# Fitting a helical minibinder to a DUF397 protein

The chemical problem at this site is to cover exposed aromatic and aliphatic side chains while accommodating the polar and charged groups beside them. Burying carbon is generally favorable, but a polar group that loses its water needs another partner. The target is a DUF397 domain-containing protein from Streptomyces, possibly just one domain of it, and the binder is an 86-residue minibinder.

Target sequence: MSTPGRKDDLYAIDLSAAQWRKSRFSSGGNQCVEITDLPGGGVAIRDSKNPAFPALRYTAEEWDAFRKGVRSGEL

Starting binder: SLYREVVRYVVKFFEEDGKSLLKEAEENGLEDDLIAVIDLFLERFLKKYPPKSSEYENEYKGYAFEIFMKMLASPKMRREYKKLAQ

Here is the predicted structure of the unmutated complex.
Amino acid sequence: MSTPGRKDDLYAIDLSAAQWRKSRFSSGGNQCVEITDLPGGGVAIRDSKNPAFPALRYTAEEWDAFRKGVRSGEL
Amino acid sequence: SLYREVVRYVVKFFEEDGKSLLKEAEENGLEDDLIAVIDLFLERFLKKYPPKSSEYENEYKGYAFEIFMKMLASPKMRREYKKLAQ
Repeated sequence: MSTPGRKDDLYAIDLSAAQWRKSRFSSGGNQCVEITDLPGGGVAIRDSKNPAFPALRYTAEEWDAFRKGVRSGEL
Repeated sequence: SLYREVVRYVVKFFEEDGKSLLKEAEENGLEDDLIAVIDLFLERFLKKYPPKSSEYENEYKGYAFEIFMKMLASPKMRREYKKLAQ
């Protein structure tokens, strides 16, 4: 299996055994966003309190663009 | 539809509150912690635009999460959702 770098390949990855984490700044009981790393530097992200909705998956490139957008304040 | 309703609310939220929330995240040292930023946005969105019925609460939250993430990750998606909200 090739290292995933494309969006479609990301959704073929089995997440059943994934190790999900919250932000260290999200220690309260109300925070529900969790992330796990994917091969190739991508991420999967989910709302742990909404299991009916599948995790969203992003390539490393997409996640980096998101980070830059947050830092620049461009919405 | 519920999806379209959530699109309109998320778009309005981004336009009205997006910059101030990013500034709040920066002031609290969160701008490098994307998980915390996403949590902040979702918490504030749901407070301002709560679902009107518990019957569809999970769908509402799922749509909001999906739309929010797509808009943050892509200028193209921001343009598409803004068109859909009109």

All structures and changes in binding here come from computation, not measurement. Each step is compared with the incumbent, the best design up to that point.

## Helix 2 and its neighbors

If you make D39L in this binder, predicted binding goes down. D39, on helix 2, hydrogen-bonds to target S26 and the backbone of target V33. Leucine still touches both residues but cannot form those bonds, so it probably covers polar groups without satisfying them. The starting design remains the incumbent.

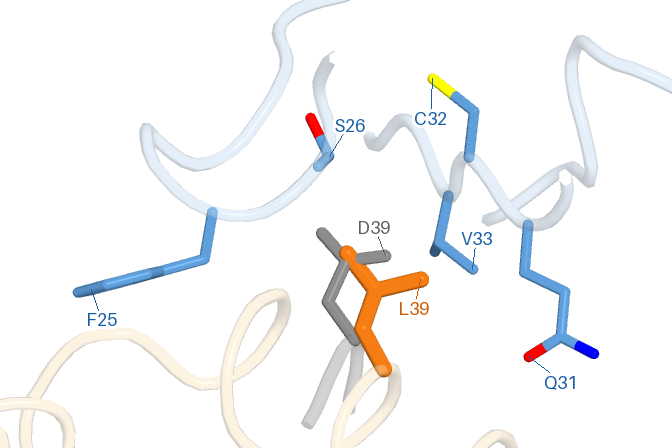
D39L beside target S26, Q31 and V33, with the old side chain gray, the new one orange and target residues blue. The close-ups each come from a single predicted structure, whose polar contacts are dashed; a bond that most other predictions lack is treated as absent in the text.

Introducing L22F and A36L together has a roughly neutral influence on modelled binding. On helix 1, phenylalanine keeps the leucine's contacts with target V70 and L75 but loses G73. On helix 2, L36 rests against target F25, which alanine only grazes. The effects could be small or could cancel, and neither mutation is kept.

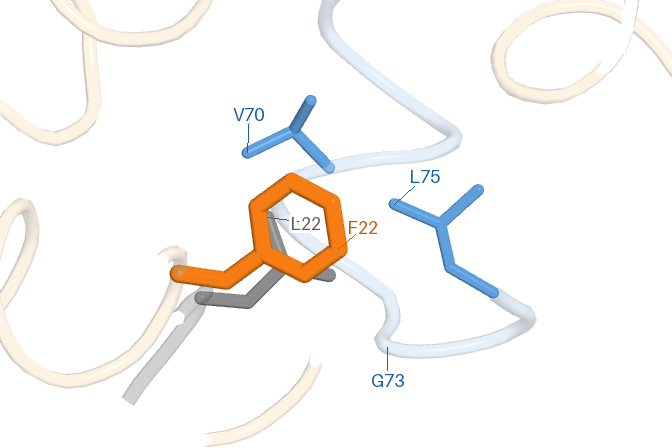
L22F with target V70, G73 and L75.

The I35Y variant shows poorer predicted binding. Binder I35, on helix 2, nestles among the target's K22, S23, V33 and I35. Tyrosine gains a hydrogen bond to target R21 but gives up K22 and V33, suggesting that a long, flat ring fits here less well than a compact branched chain.

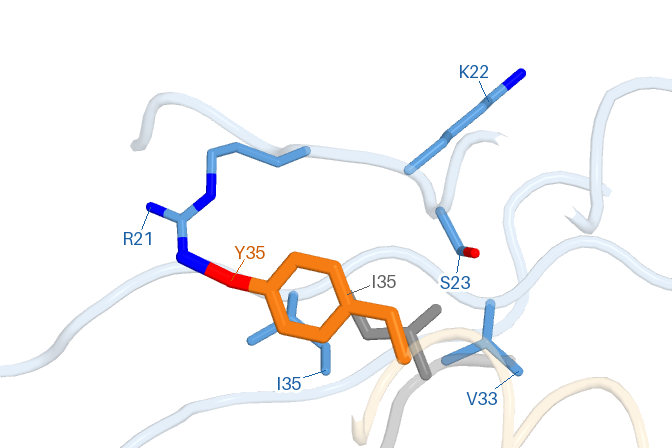
Binder I35Y among the target's R21, K22, S23, V33 and I35.

The I35V change is about neutral for computed binding. Valine also loses target K22, yet holds on to the target's S23, V33 and I35. Read alongside tyrosine, this suggests that shape and the V33 contact matter more than reaching K22. Isoleucine stays.

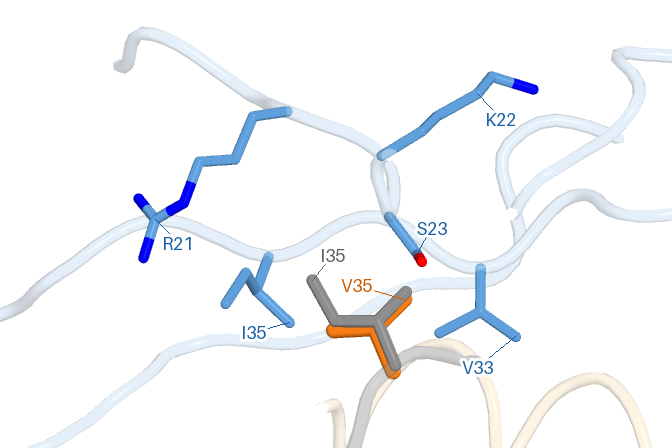
Binder I35V with the target's K22, S23, V33 and I35.

## Helix 3 and the hydrophobic center

If you make F65I, predicted binding goes up. This helix 3 phenylalanine lies against target I45, R46 and L56, whereas isoleucine retains only L56. Other contacts shift too: binder K19 reaches target L75 as binder F41 leaves it, and binder A36 meets target F25. A smaller side chain may let the helices settle better, though the local contacts alone don't explain the gain. This variant becomes the incumbent.

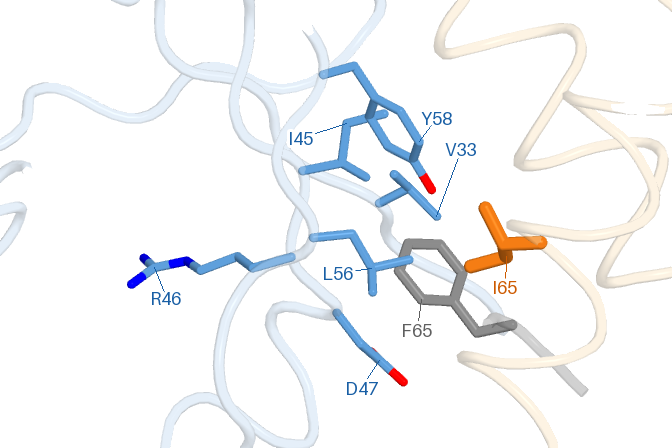
F65I facing target I45, R46, L56 and Y58.

Placing L34I and L72H in the binding region is predicted to disfavor binding. Residue 34, on helix 2, touches target W63, F66, R67 and V70 either way. On helix 3, histidine keeps the leucine's contact with target F66 and adds V70. A polar ring on this greasy patch could be costly, as could isoleucine's lower helix propensity, but the step cannot separate them. Both are dropped.

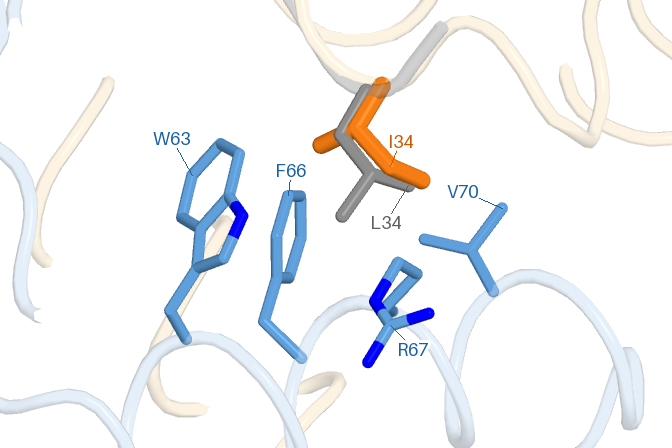
L34I against target W63, F66, R67 and V70.

The G62N variant shows better computed binding. Glycine on helix 3 hardly reaches target L56, while asparagine contacts target F53 and L56 and hydrogen-bonds to the backbone of P54. It plausibly fills a gap and satisfies a backbone group at once. G62N joins F65I in the incumbent.

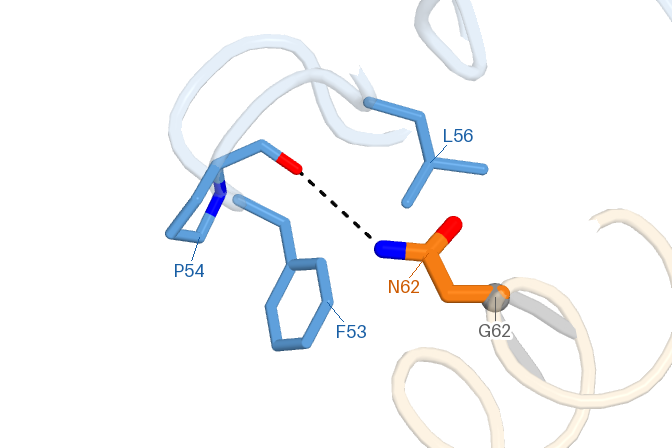
G62N next to target F53, P54 and L56.

The F68L change is essentially neutral for predicted binding. Either side chain at this helix 3 position meets target F66, and binder I35 picks up target K22 in the variant. An aromatic ring seems unnecessary for the contact, but with no clear gain F68 stays.

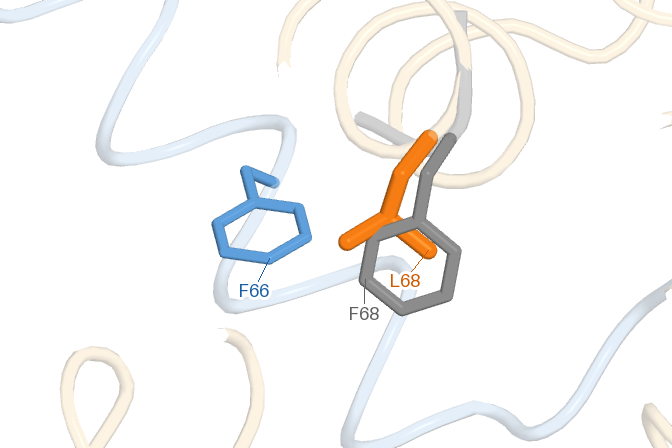
F68L alongside target F66.

## The rim at helices 4 and 2

If you make R78A, modelled binding stays about where it is. The helix 4 arginine forms a salt bridge and a backbone hydrogen bond with target E74 and leans on L75, while alanine has no lasting contact. Exposed ion pairs often do little more than repay their costs in hydration and flexibility, which may apply here. The incumbent keeps R78.

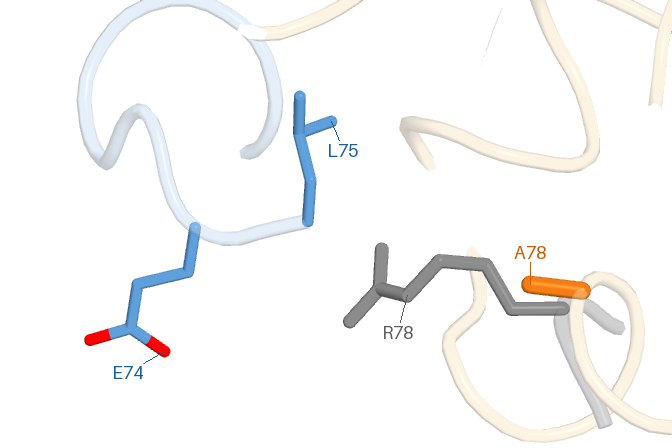
R78A near target E74 and L75.

The E43T mutation on helix 2 has little influence on predicted binding. Glutamate only brushes target Q31, and threonine makes a hydrogen bond to target N30. That bond may simply replace one to water, and the mutation is not carried forward.

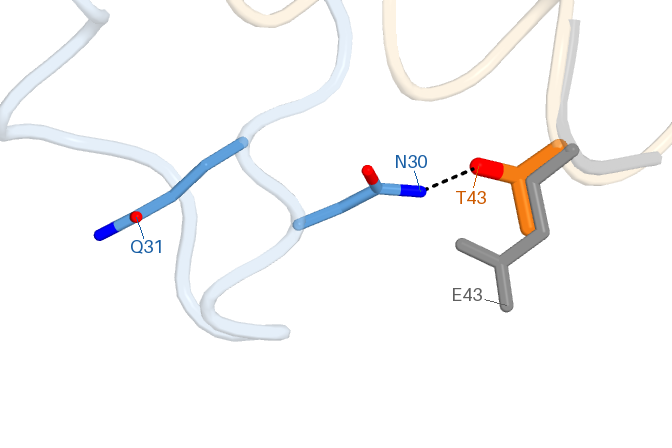
E43T with target N30 and Q31.

## Around the target's aromatic cluster

The variant carrying E59I and M69W, both on helix 3, shows poorer computed binding. Isoleucine makes fuller contact with target F53 than glutamate does. Methionine lies among target Y58, W63 and F66, and tryptophan trades the W63 contact for E62. The indole may be too bulky to sit in the cluster, although this step isolates neither mutation. The incumbent stands.

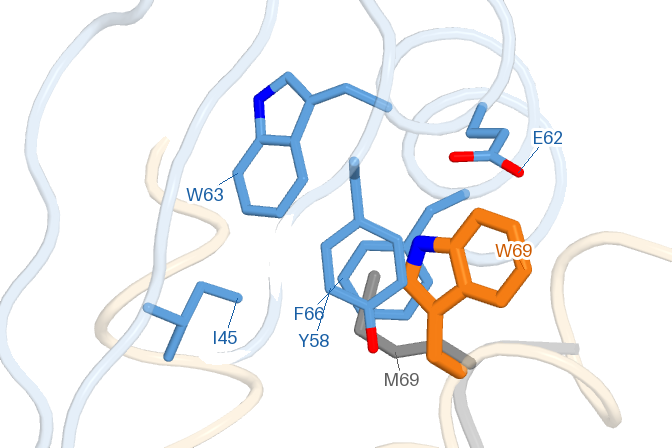
M69W among target Y58, E62, W63 and F66.

The combined I38L and E66D change helps predicted binding. On helix 2, leucine keeps the isoleucine's contacts with target W63 and F66 and adds V33. On helix 3, the shorter aspartate stays against target L56 and gains a hydrogen bond to target Y58. Both preserve chemistry while adjusting geometry, and either could be responsible. They enter the incumbent together.

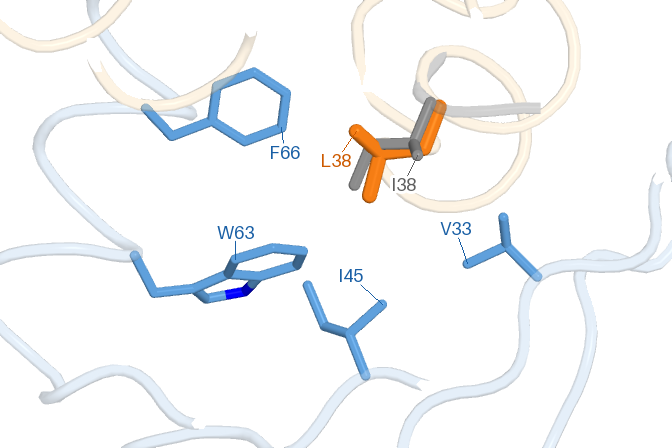
I38L with target V33, I45, W63 and F66.

## The target's loops and adjoining strands

If you make E59V, binding is expected to stay put. Valine on helix 3 settles against target F53, which glutamate scarcely reaches. Extra nonpolar contact with this loop ring apparently earns little, and E59 is retained.

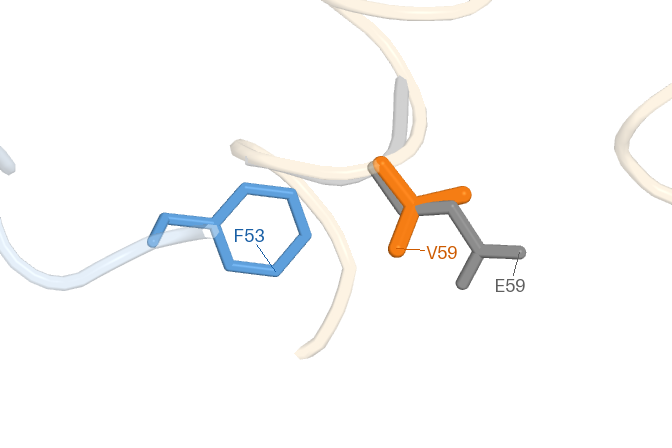
E59V beside target F53.

Putting K61F into helix 3 has a broadly neutral influence on computed binding. Lysine hydrogen-bonds to target Q31 and forms a salt bridge with target D47. Phenylalanine instead lies across target V33, R46 and D47, while binder L42 loses target Q31. New packing may roughly offset the lost interactions. Lysine stays.

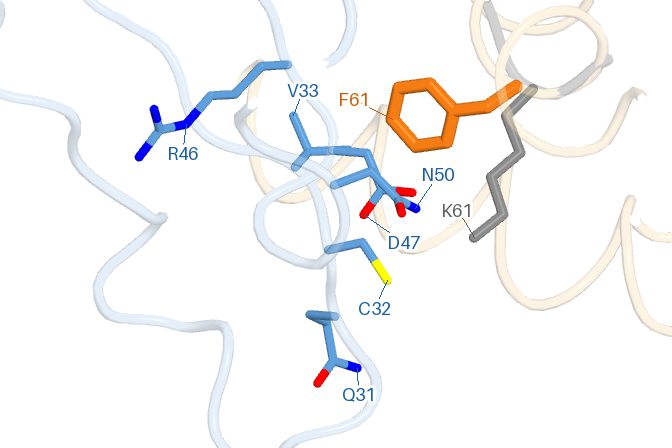
K61F among target Q31, V33, R46 and D47.

The L42H variant shows far poorer predicted binding. In the incumbent, this helix 2 leucine rests against target Q31. The variant cannot be placed reliably on the target, so there are no new contacts to interpret. Histidine might disturb the interface or the binder's own packing, but that is conjecture.

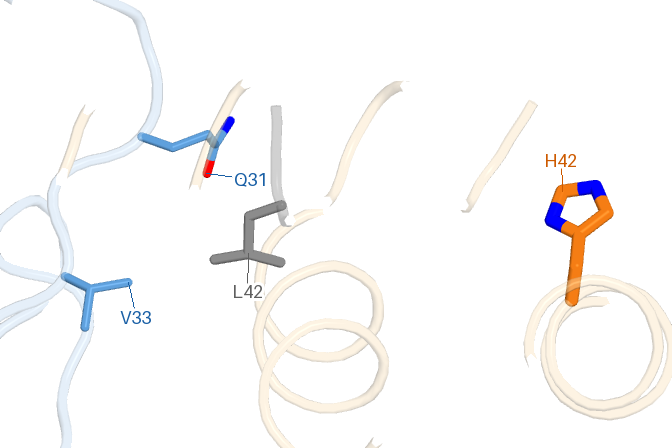
L42H, overlaid on the incumbent's pose, near target Q31 and V33.

The L30S change is close to neutral for modelled binding. This binder loop residue touches target F25 as either leucine or serine, which suggests that a large hydrophobic side chain is optional here. The incumbent is unchanged.

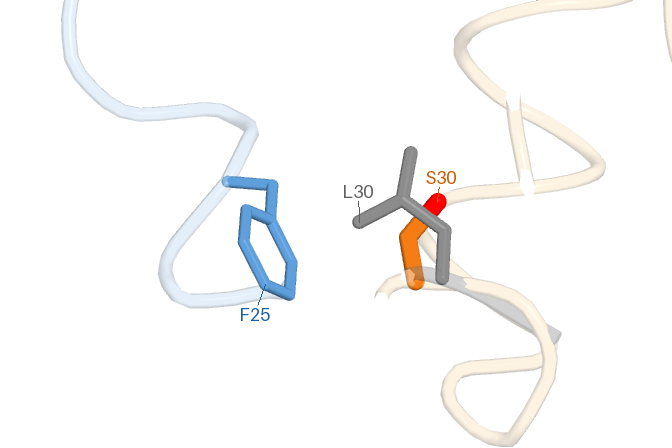
L30S next to target F25.

If you make N58Y and R78Y together, predicted binding drops. On helix 3, tyrosine stays against target N50 and F53 and adds D47, but loses asparagine's hydrogen bond to N50. On helix 4, tyrosine keeps target L75 and loses arginine's polar links to target E74. Since R78A is tolerated in an earlier incumbent, N58Y is a reasonable suspect, but a ring at binder position 78 could carry its own cost. Neither is kept.

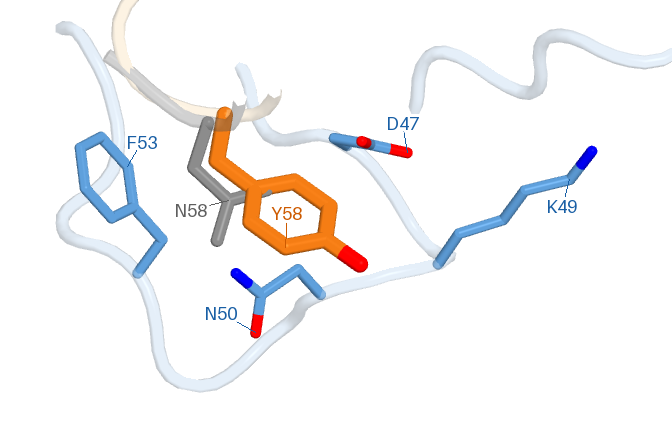
N58Y with target D47, K49, N50 and F53.

The E59L mutation has no clear influence on computed binding. Like valine, leucine turns a glancing approach to target F53 into steady contact without an evident benefit, so glutamate remains. These results also hint that M69W is the costlier partner in the earlier pair, although E59I is never tested alone.

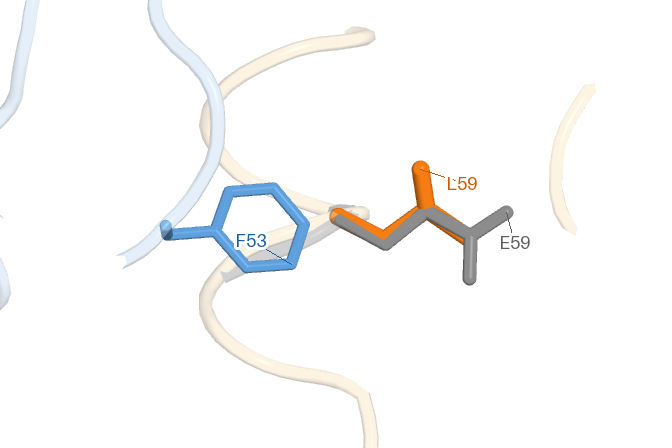
E59L against target F53.

The M69H variant shows poorer predicted binding. Methionine on helix 3 reaches target I45, Y58, W63 and F66. Histidine keeps the aromatic neighbors and hydrogen-bonds to the backbone of target E62, but loses I45. A flexible nonpolar chain seems to suit this spot better than a rigid ring, which would also fit the tryptophan result. M69 stays.

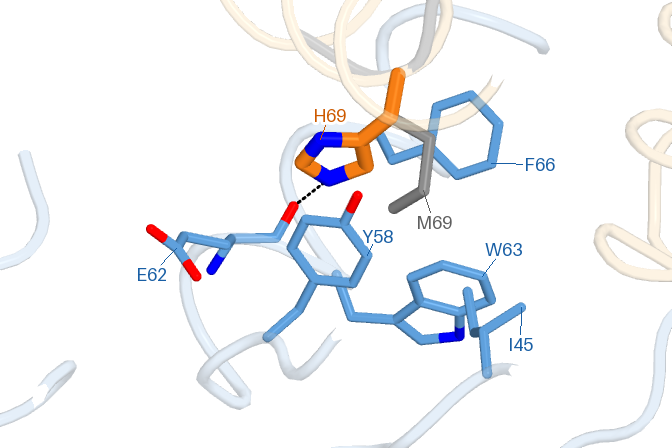
M69H among target I45, Y58, E62, W63 and F66.

## The interface as a whole

The best design in the series carries I38L, G62N, F65I and E66D. Its predicted binding is far better than that of the start, and its interface is modelled with confidence.

Final binder: SLYREVVRYVVKFFEEDGKSLLKEAEENGLEDDLIAVLDLFLERFLKKYPPKSSEYENEYKNYAIDIFMKMLASPKMRREYKKLAQ

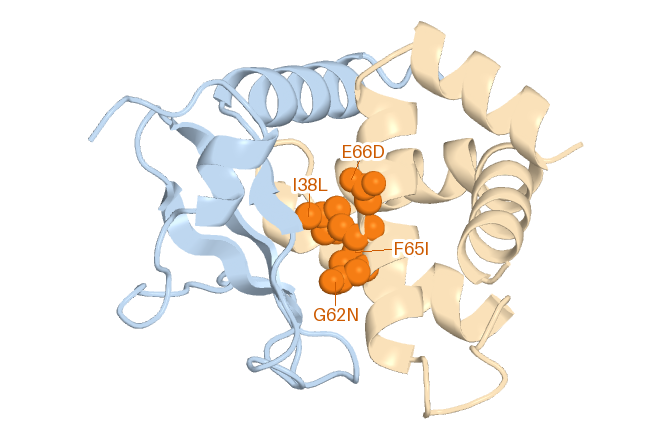
The final complex, with the target pale blue, the binder pale orange and side chains that differ from the start as orange spheres.

The predictions favor a center of moderately sized nonpolar side chains. Binder L34, L38 and M69 cover target W63 and F66, isoleucine or valine at binder position 35 meets target V33, and isoleucine is preferred to phenylalanine at binder position 65. Leucine is worth keeping at binder position 42, where histidine brings a large predicted loss.

Around that center, the favored design uses short polar side chains with specific partners. Binder D39 bonds to target S26 and the V33 backbone, and binder N62 to the backbone of target P54. Binder N58 and D66 bond to target N50 and Y58 respectively, though the evidence for them, as for binder L34 and L38, comes from paired mutations. Binder positions 30, 43, 59, 61, 68 and 78 tolerate the single mutations tried, without clear gain.

The predictions argue against replacing binder D39 with a hydrophobic residue and against putting rings at binder positions 35, 42 or 69. At 35 and 69, even a new hydrogen bond does not make up for the loss of the original side chain.